# A minibinder interface with a Streptomyces acyl carrier protein

Target, an acyl carrier protein from Streptomyces: MYDILVKILTDRFQVRSGLVSPEATPAALGLDSLFAVELSFVLEEEAGLKVGFDELSEASTVAEIARLMQDRRDAPV

Starting design, a 93-residue minibinder: SPAEIKKRMIRIIKRAFQKGAKLLYIEIDKLKAKLGDDDPDVQEVTAKADDFADIVDAIKDDSKESPEDIKERLKITLLKIVKMIRIIQAKAQ

Predicted structure:
């Protein structure tokens, strides 16, 4: 999921790929609070992943976002 | 029961979109600081965010609408407001 997320960040959110790391925060990547809303809809549209923007807004790092994506791919619980 | 499951789904949707409204206000407050409270674009998007928040707060867990229909109409409205904010942010650059 991490590599898919990096591709989305660079292609859709114009984040420079050199800035992306597992520890990077959205703020460090130049992303604002509405990024979570936009990402939630991009994930559903492009990857078929249902990740709530409320959950995404609470994630502190790229790695935490990737973990949310992985959890939703494996099974809803 | 199916009725209780529906009520829980609506409550979850309402809470999520109330958070969505809070995210809108975070960015609107930044635009107010940059452009002033009296900026016409700031005033318009603030009014839209207020209307959205009111719509979300008015949702009842015993609504006749399906949770999917509620989610879809709220999603459409939220995305429209996000796009308005993105346009204003671009003008302010």
């Amino acid at each position: 999921m991490y590599d898919i997320l990096v591709k989305i960040l660079t292609d859709r959110f114009q984040v420079r790929s050199g800035l992306v790391s597992p520890e990077a925060t959205p703020a460090a990547l130049g992303l604002d609070s509405l990024f979570a809303v936009e990402l939630s809809f991009v994930l559903e549209e492009e990857a078929g992943l249902k990740v709530g923007f409320d959950e995404l807004s609470e994630a502190s790092t790229v790695a935490e976002i990737a973990r949310l994506m992985q959890d939703r791919r494996d099974a809803p619980v | 029961s199916p009725a209780e499951i529906k009520k829980r789904m609506i409550r979850i949707i309402k809470r999520a979109f109330q958070k969505g409204a809070k995210l809108l206000y975070i960015e609107i407050d930044k635009l107010k600081a940059k452009l002033g409270d009296d900026d016409p674009d700031v005033q318009e998007v603030t009014a839209k965010a207020d209307d959205f928040a009111d719509i979300v707060d008015a949702i009842k867990d015993d609504s006749k609408e399906s949770p999917e229909d509620i989610k879809e109409r709220l999603k459409i409205t939220l995305l429209k407001i996000v796009k308005m904010i993105r346009i204003i942010q671009a003008k302010a650059q």

The site on the target combines nonpolar side chains (Leu34, Val37, Phe41 and Phe53) with acidic ones (Asp32, Glu38, Glu44, Glu45, Asp54 and Glu58). Asp32 and Ser33 lie in a loop, and the other residues are helical. The binder presents its helices 1 and 3 to this surface.

None of these binders has been made or assayed, so all structures and binding effects are computed predictions. Each variant is built from and compared with the reference, the best design up to that point.

## The Asp32–Glu38 segment

With I26L in binder helix 1, predicted association with the target seems to hold. Leucine, like isoleucine, only grazes target Ser33, so reshaping this nonpolar side chain changes little.

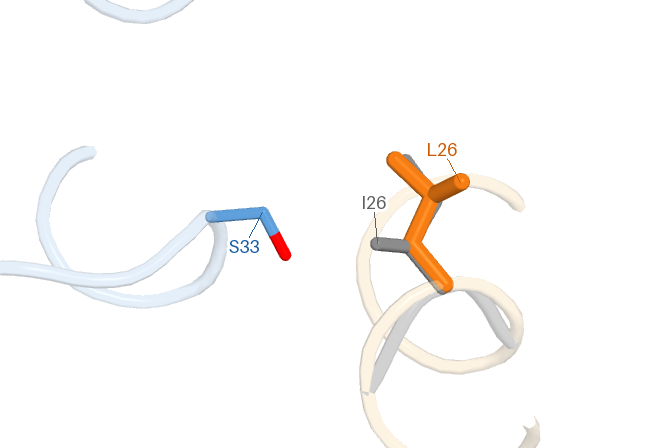
I26L beside target Ser33, with the old side chain in gray, the new one in orange and target residues in blue. Here and below, any dashes link polar atoms that lie close in one sampled model; some don't hold up in repeat predictions, and the text doesn't count them.

The I26Q variant is set against the reference, and its computed binding is indistinguishable. The glutamine amide turns the faint contact with target Ser33 into a hydrogen bond, which may merely replace one with water.

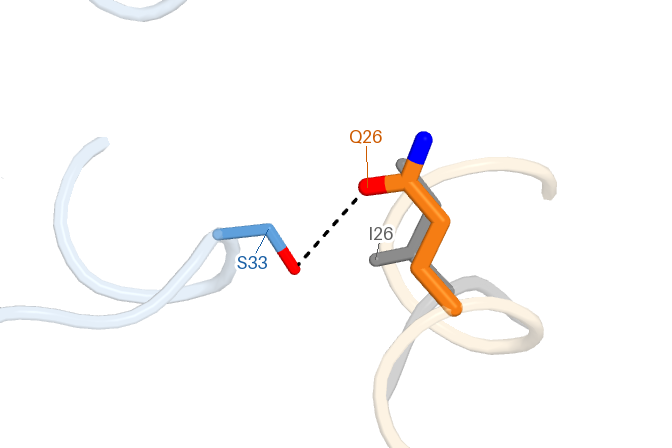
I26Q beside target Ser33.

If R86M is made in helix 3, predicted binding drops sharply. Arginine forms salt bridges with target Asp32 and Glu38, whereas uncharged methionine only brushes Glu38. The backbone hydrogen bond between binder Leu23 and target Ser33 also disappears. Leaving these carboxylates without their positive partner is probably the main cost.

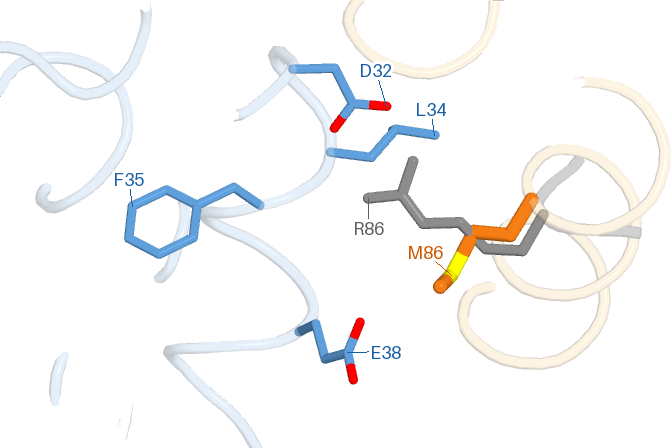
R86M with target Asp32, Leu34, Phe35 and Glu38.

With I26E, modelled association appears unchanged. Glutamate hydrogen-bonds to target Ser33, and binder Glu27 moves snugly against that serine, while the Leu23 backbone bond is lost. The exchange brings no net advantage.

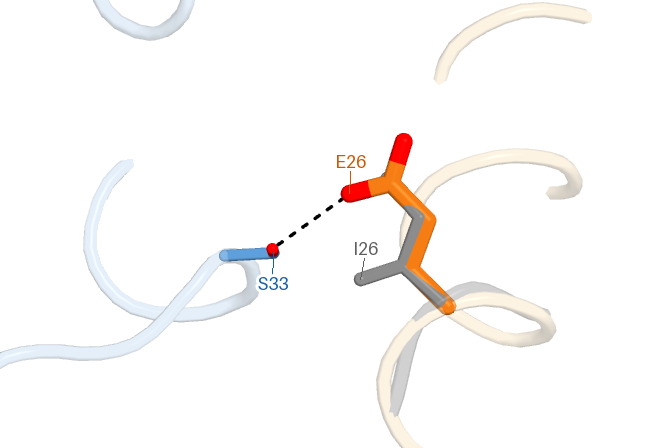
I26E beside target Ser33.

Compared with the reference, the L23T variant is predicted to bind about equally well. This helix 1 position gives up its backbone bond to target Ser33 and its contact with Ser57. The shorter threonine rests against Ser33 instead, and binder Arg86 gains contact with target Leu34, perhaps in compensation.

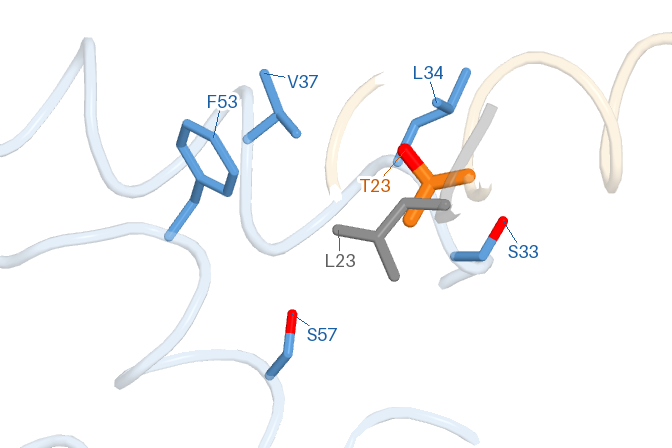
L23T with target Ser33, Leu34, Val37, Phe53 and Ser57.

Making L23I leaves predicted binding where it was. Isoleucine loses the same interactions as threonine but lies against target Ser33, Leu34 and Val37. Binder Glu27 and Arg86 add contacts with target Ser33 and Leu34, respectively, yet the broader packing yields no gain.

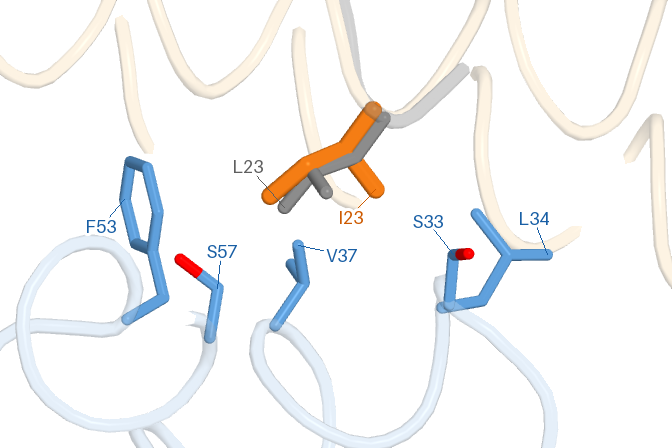
L23I with target Ser33, Leu34, Val37, Phe53 and Ser57.

With R86Q, computed association deteriorates. Glutamine hydrogen-bonds to target Glu38 but cannot replace the salt bridges to Glu38 and Asp32. Binder Glu27 again closes on target Ser33, and the Leu23 backbone bond is lost. The penalty is smaller than with methionine, suggesting that a polar group recovers part of what the charge supplies.

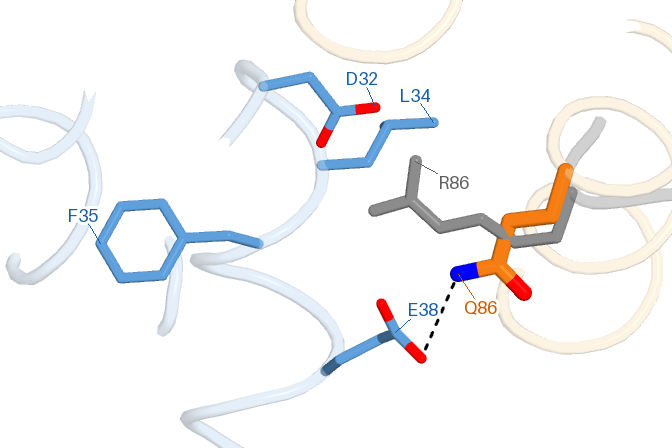
R86Q with target Asp32, Leu34, Phe35 and Glu38.

The V82H variant, altered in helix 3, is predicted to be inferior to the reference. Valine fits against target Leu34 and Glu38; histidine keeps Leu34 and hydrogen-bonds to Asp32. Binder Leu23 and Leu24 reach target Leu34, but Ile85 leaves it, Arg86 loses its bridge to Asp32, and the Leu23 backbone bond breaks. The larger ring appears to disturb its neighbors.

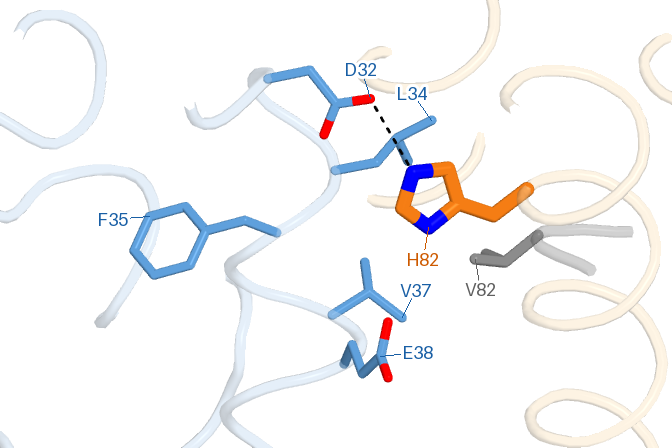
V82H with target Asp32, Leu34, Phe35, Val37 and Glu38.

## The Phe53 patch and the periphery

If L78M is made in helix 3, expected binding stays level. Methionine covers target Val37 and Phe53 as leucine does, so either flexible, nonpolar side chain seems adequate.

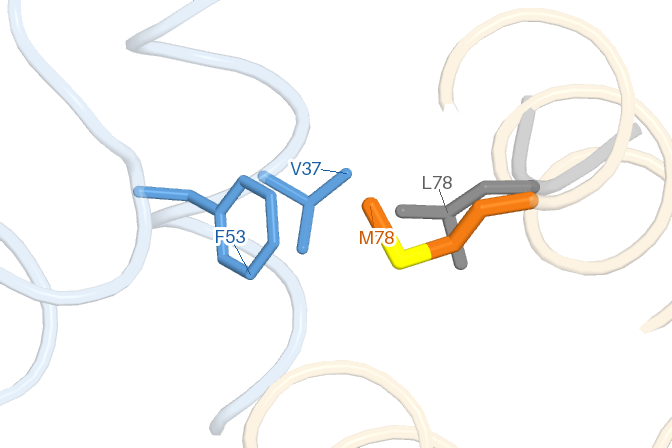
L78M with target Val37 and Phe53.

With I26D, predicted association again seems to hold. Aspartate only skims target Ser33, much like isoleucine, and the Leu23 backbone bond is lost. Position 26 evidently tolerates nonpolar, polar and acidic side chains.

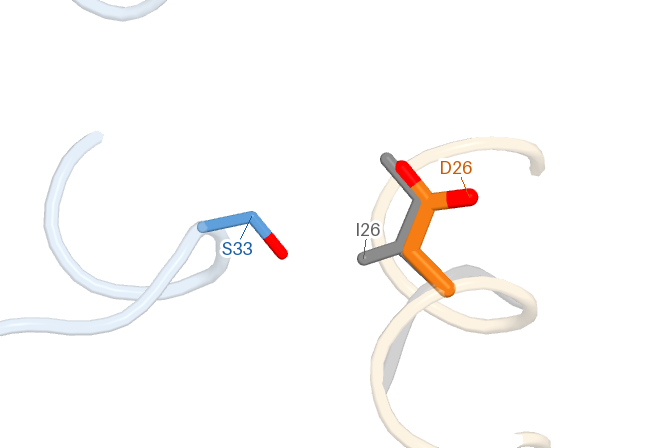
I26D beside target Ser33.

Set against the reference, the I59V variant shows equivalent computed binding. The position lies in a binder loop, where neither side chain keeps in contact with the target.

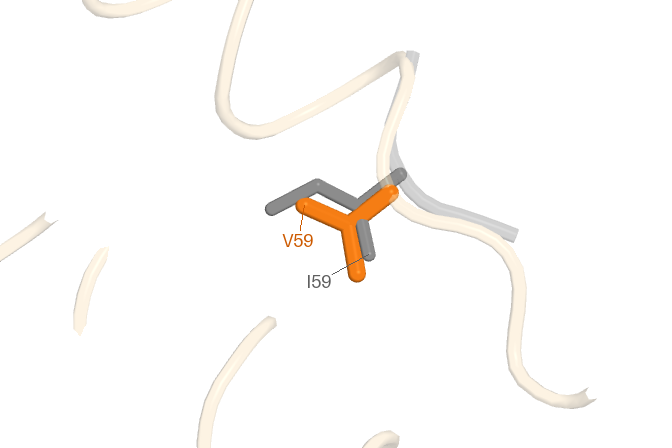
I59V, with no target residue close enough to be drawn.

Introducing G20A in helix 1 leaves predicted binding essentially the same. The added methyl group firms up a marginal contact with target Phe53, and binder Leu24 reaches target Leu34, without evident benefit.

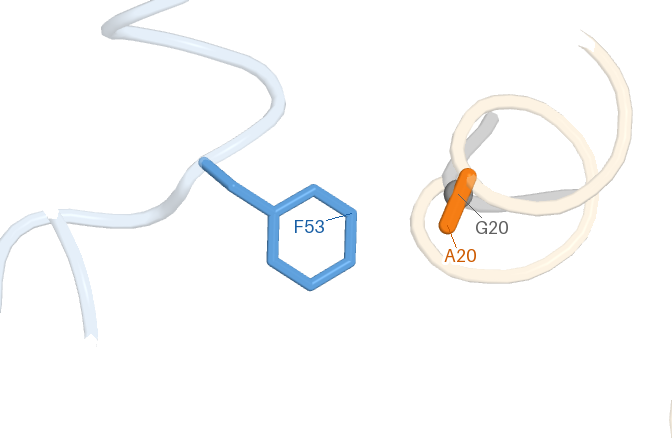
G20A beside target Phe53.

With G20F, modelled association weakens. Where glycine scarcely meets the target, the new ring presses against Val37 and Phe53. Binder Phe17 and Leu78 lose target Phe53, and Leu23 loses its backbone bond. New contacts form (binder Leu23, Leu24 and Leu78 with target Phe53, Leu34 and Phe41, respectively) but do not compensate. The space seems to admit a methyl group, while a ring displaces existing packing.

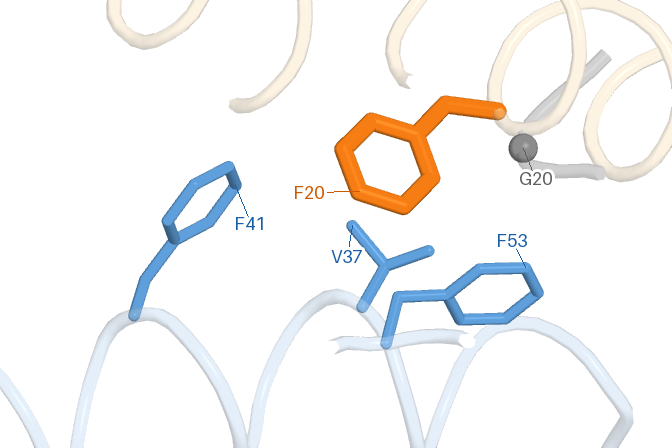
G20F with target Val37, Phe41 and Phe53.

## The Phe41 flank

The L79R variant, altered in helix 3, is predicted to be superior to the reference. Arginine preserves leucine's contact with target Phe41 and adds a salt bridge to Glu45. Its long hydrocarbon stem and charged tip plausibly suit an aromatic residue bordered by an acid. This variant becomes the reference.

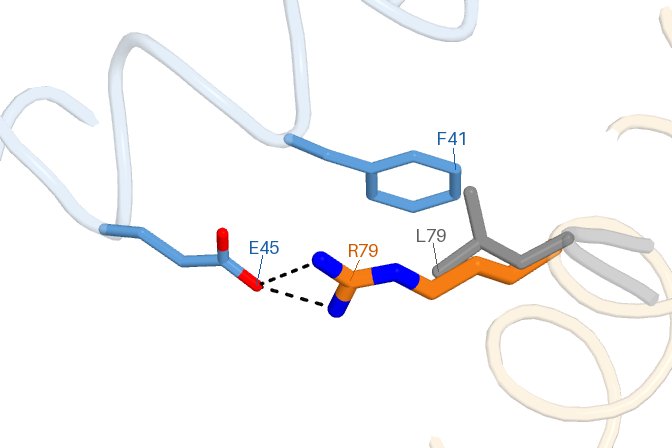
L79R with target Phe41 and Glu45.

## Around Ser33, Asp54 and helix 3

If L23F is added, predicted binding goes up. Phenylalanine retains the backbone bond to target Ser33 and the contact with Ser57, and also lies against Ser33. Binder Arg86 gains target Leu34, although Val82 loses contact with target Val37 and Gln89 loses its hydrogen bond to target Asp32. Threonine and isoleucine also reach Ser33, so the advantage may come from doing so while keeping leucine's interactions. The reference now carries L79R and L23F.

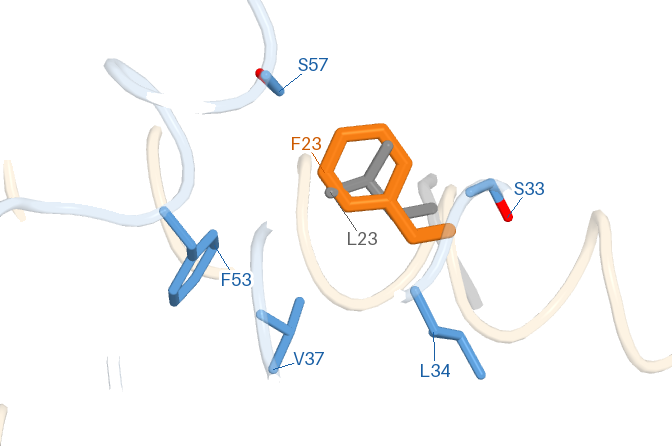
L23F with target Ser33, Leu34, Val37, Phe53 and Ser57.

With R86M in this new background, computed association deteriorates severely. Methionine has no lasting target contact, forfeiting arginine's bridges to Asp32 and Glu38 and its contact with Leu34. Binder Phe23 loses its backbone bond and Val82 leaves target Glu38, while Glu27 closes on target Ser33. Binder Arg79 pairs with Glu38 but also approaches the like-charged target Arg12, and apparently cannot stand in for Arg86.

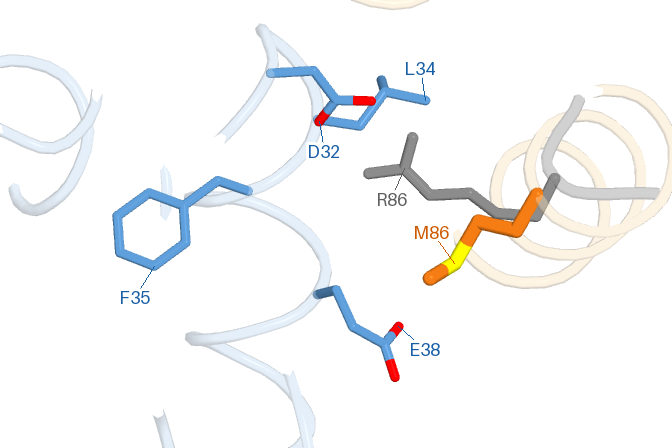
R86M with target Asp32, Leu34, Phe35 and Glu38.

Against the reference, the A16Y variant is predicted to bind less well. Alanine, in helix 1, touches target Asp54; tyrosine spans Gly52, Phe53 and Asp54 and hydrogen-bonds to the Phe53 backbone. Binder Phe23 and Glu27 gain contacts with target Phe53 and Ser33, respectively. However, Phe17 loses target Phe53, Lys19 loses its hydrogen bond to target Ser57, and the Phe23 backbone bond breaks. As at position 20, bulk seems to unsettle the helix.

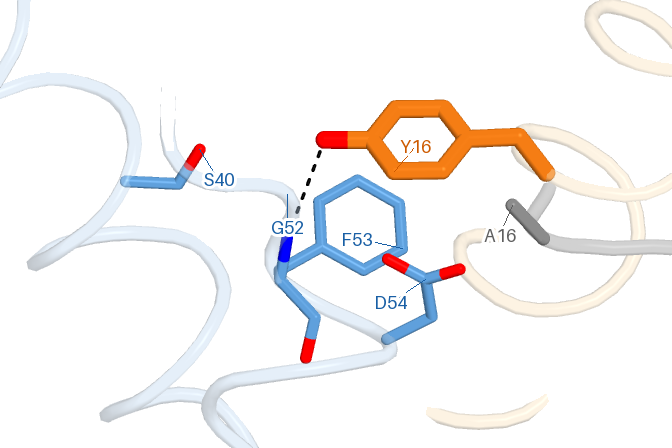
A16Y with target Ser40, Gly52, Phe53 and Asp54.

If T77I is made in helix 3, predicted binding stays put. Neither threonine nor isoleucine engages the target consistently, and the mutation is not retained.

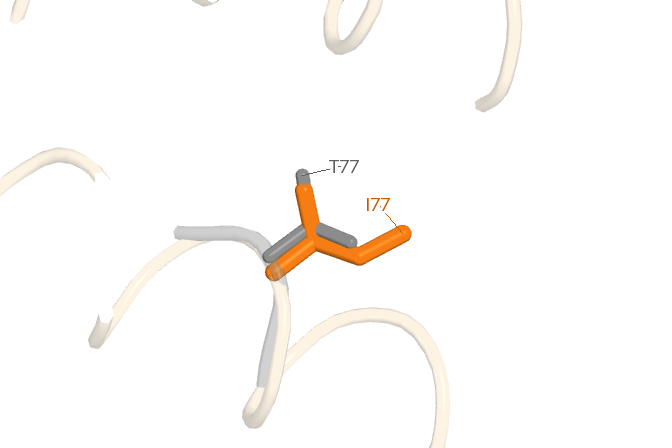
T77I, with no target residue close enough to be drawn.

## The complete interface

The best design carries L79R and L23F. Its predicted binding is far better than that of the starting design, and its interface is modelled with confidence.

Final design: SPAEIKKRMIRIIKRAFQKGAKFLYIEIDKLKAKLGDDDPDVQEVTAKADDFADIVDAIKDDSKESPEDIKERLKITLRKIVKMIRIIQAKAQ

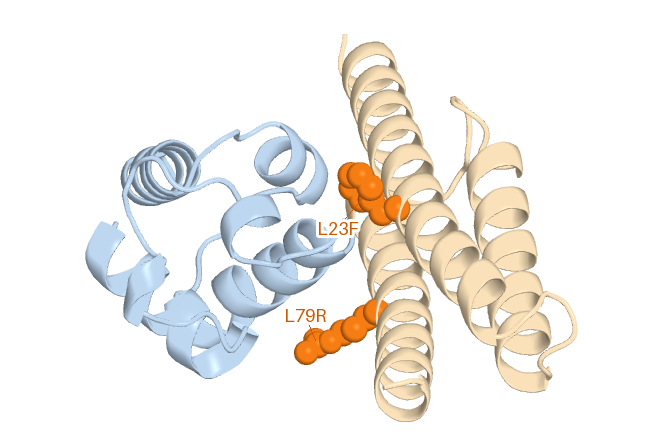
The final complex, with the target in pale blue, the binder in pale orange and the side chains that differ from the start as orange spheres.

The predictions favor a nonpolar center flanked by positive side chains that meet the target's acids. Binder Arg86, bridging target Asp32 and Glu38, shows the strongest dependence, and arginine at 79 serves both target Phe41 and Glu45. Binder Lys19 and Lys75 pair with target Glu58 and Glu44, although neither is varied here.

Among the nonpolar positions, the models prefer phenylalanine at 23, across target Ser33 and Ser57, and compact valine at 82, against target Leu34. Leucine or methionine at 78 covers target Val37 and Phe53. The unvaried binder Phe17 and Ile85 complete this packing, while Glu27 hydrogen-bonds to target Ser33.

The predictions argue against removing the charge at 86 and against bulky rings at 16, 20 or 82, where new contacts come at the expense of existing ones. The substitutions examined at 26, 59 and 77 offer no predicted gain.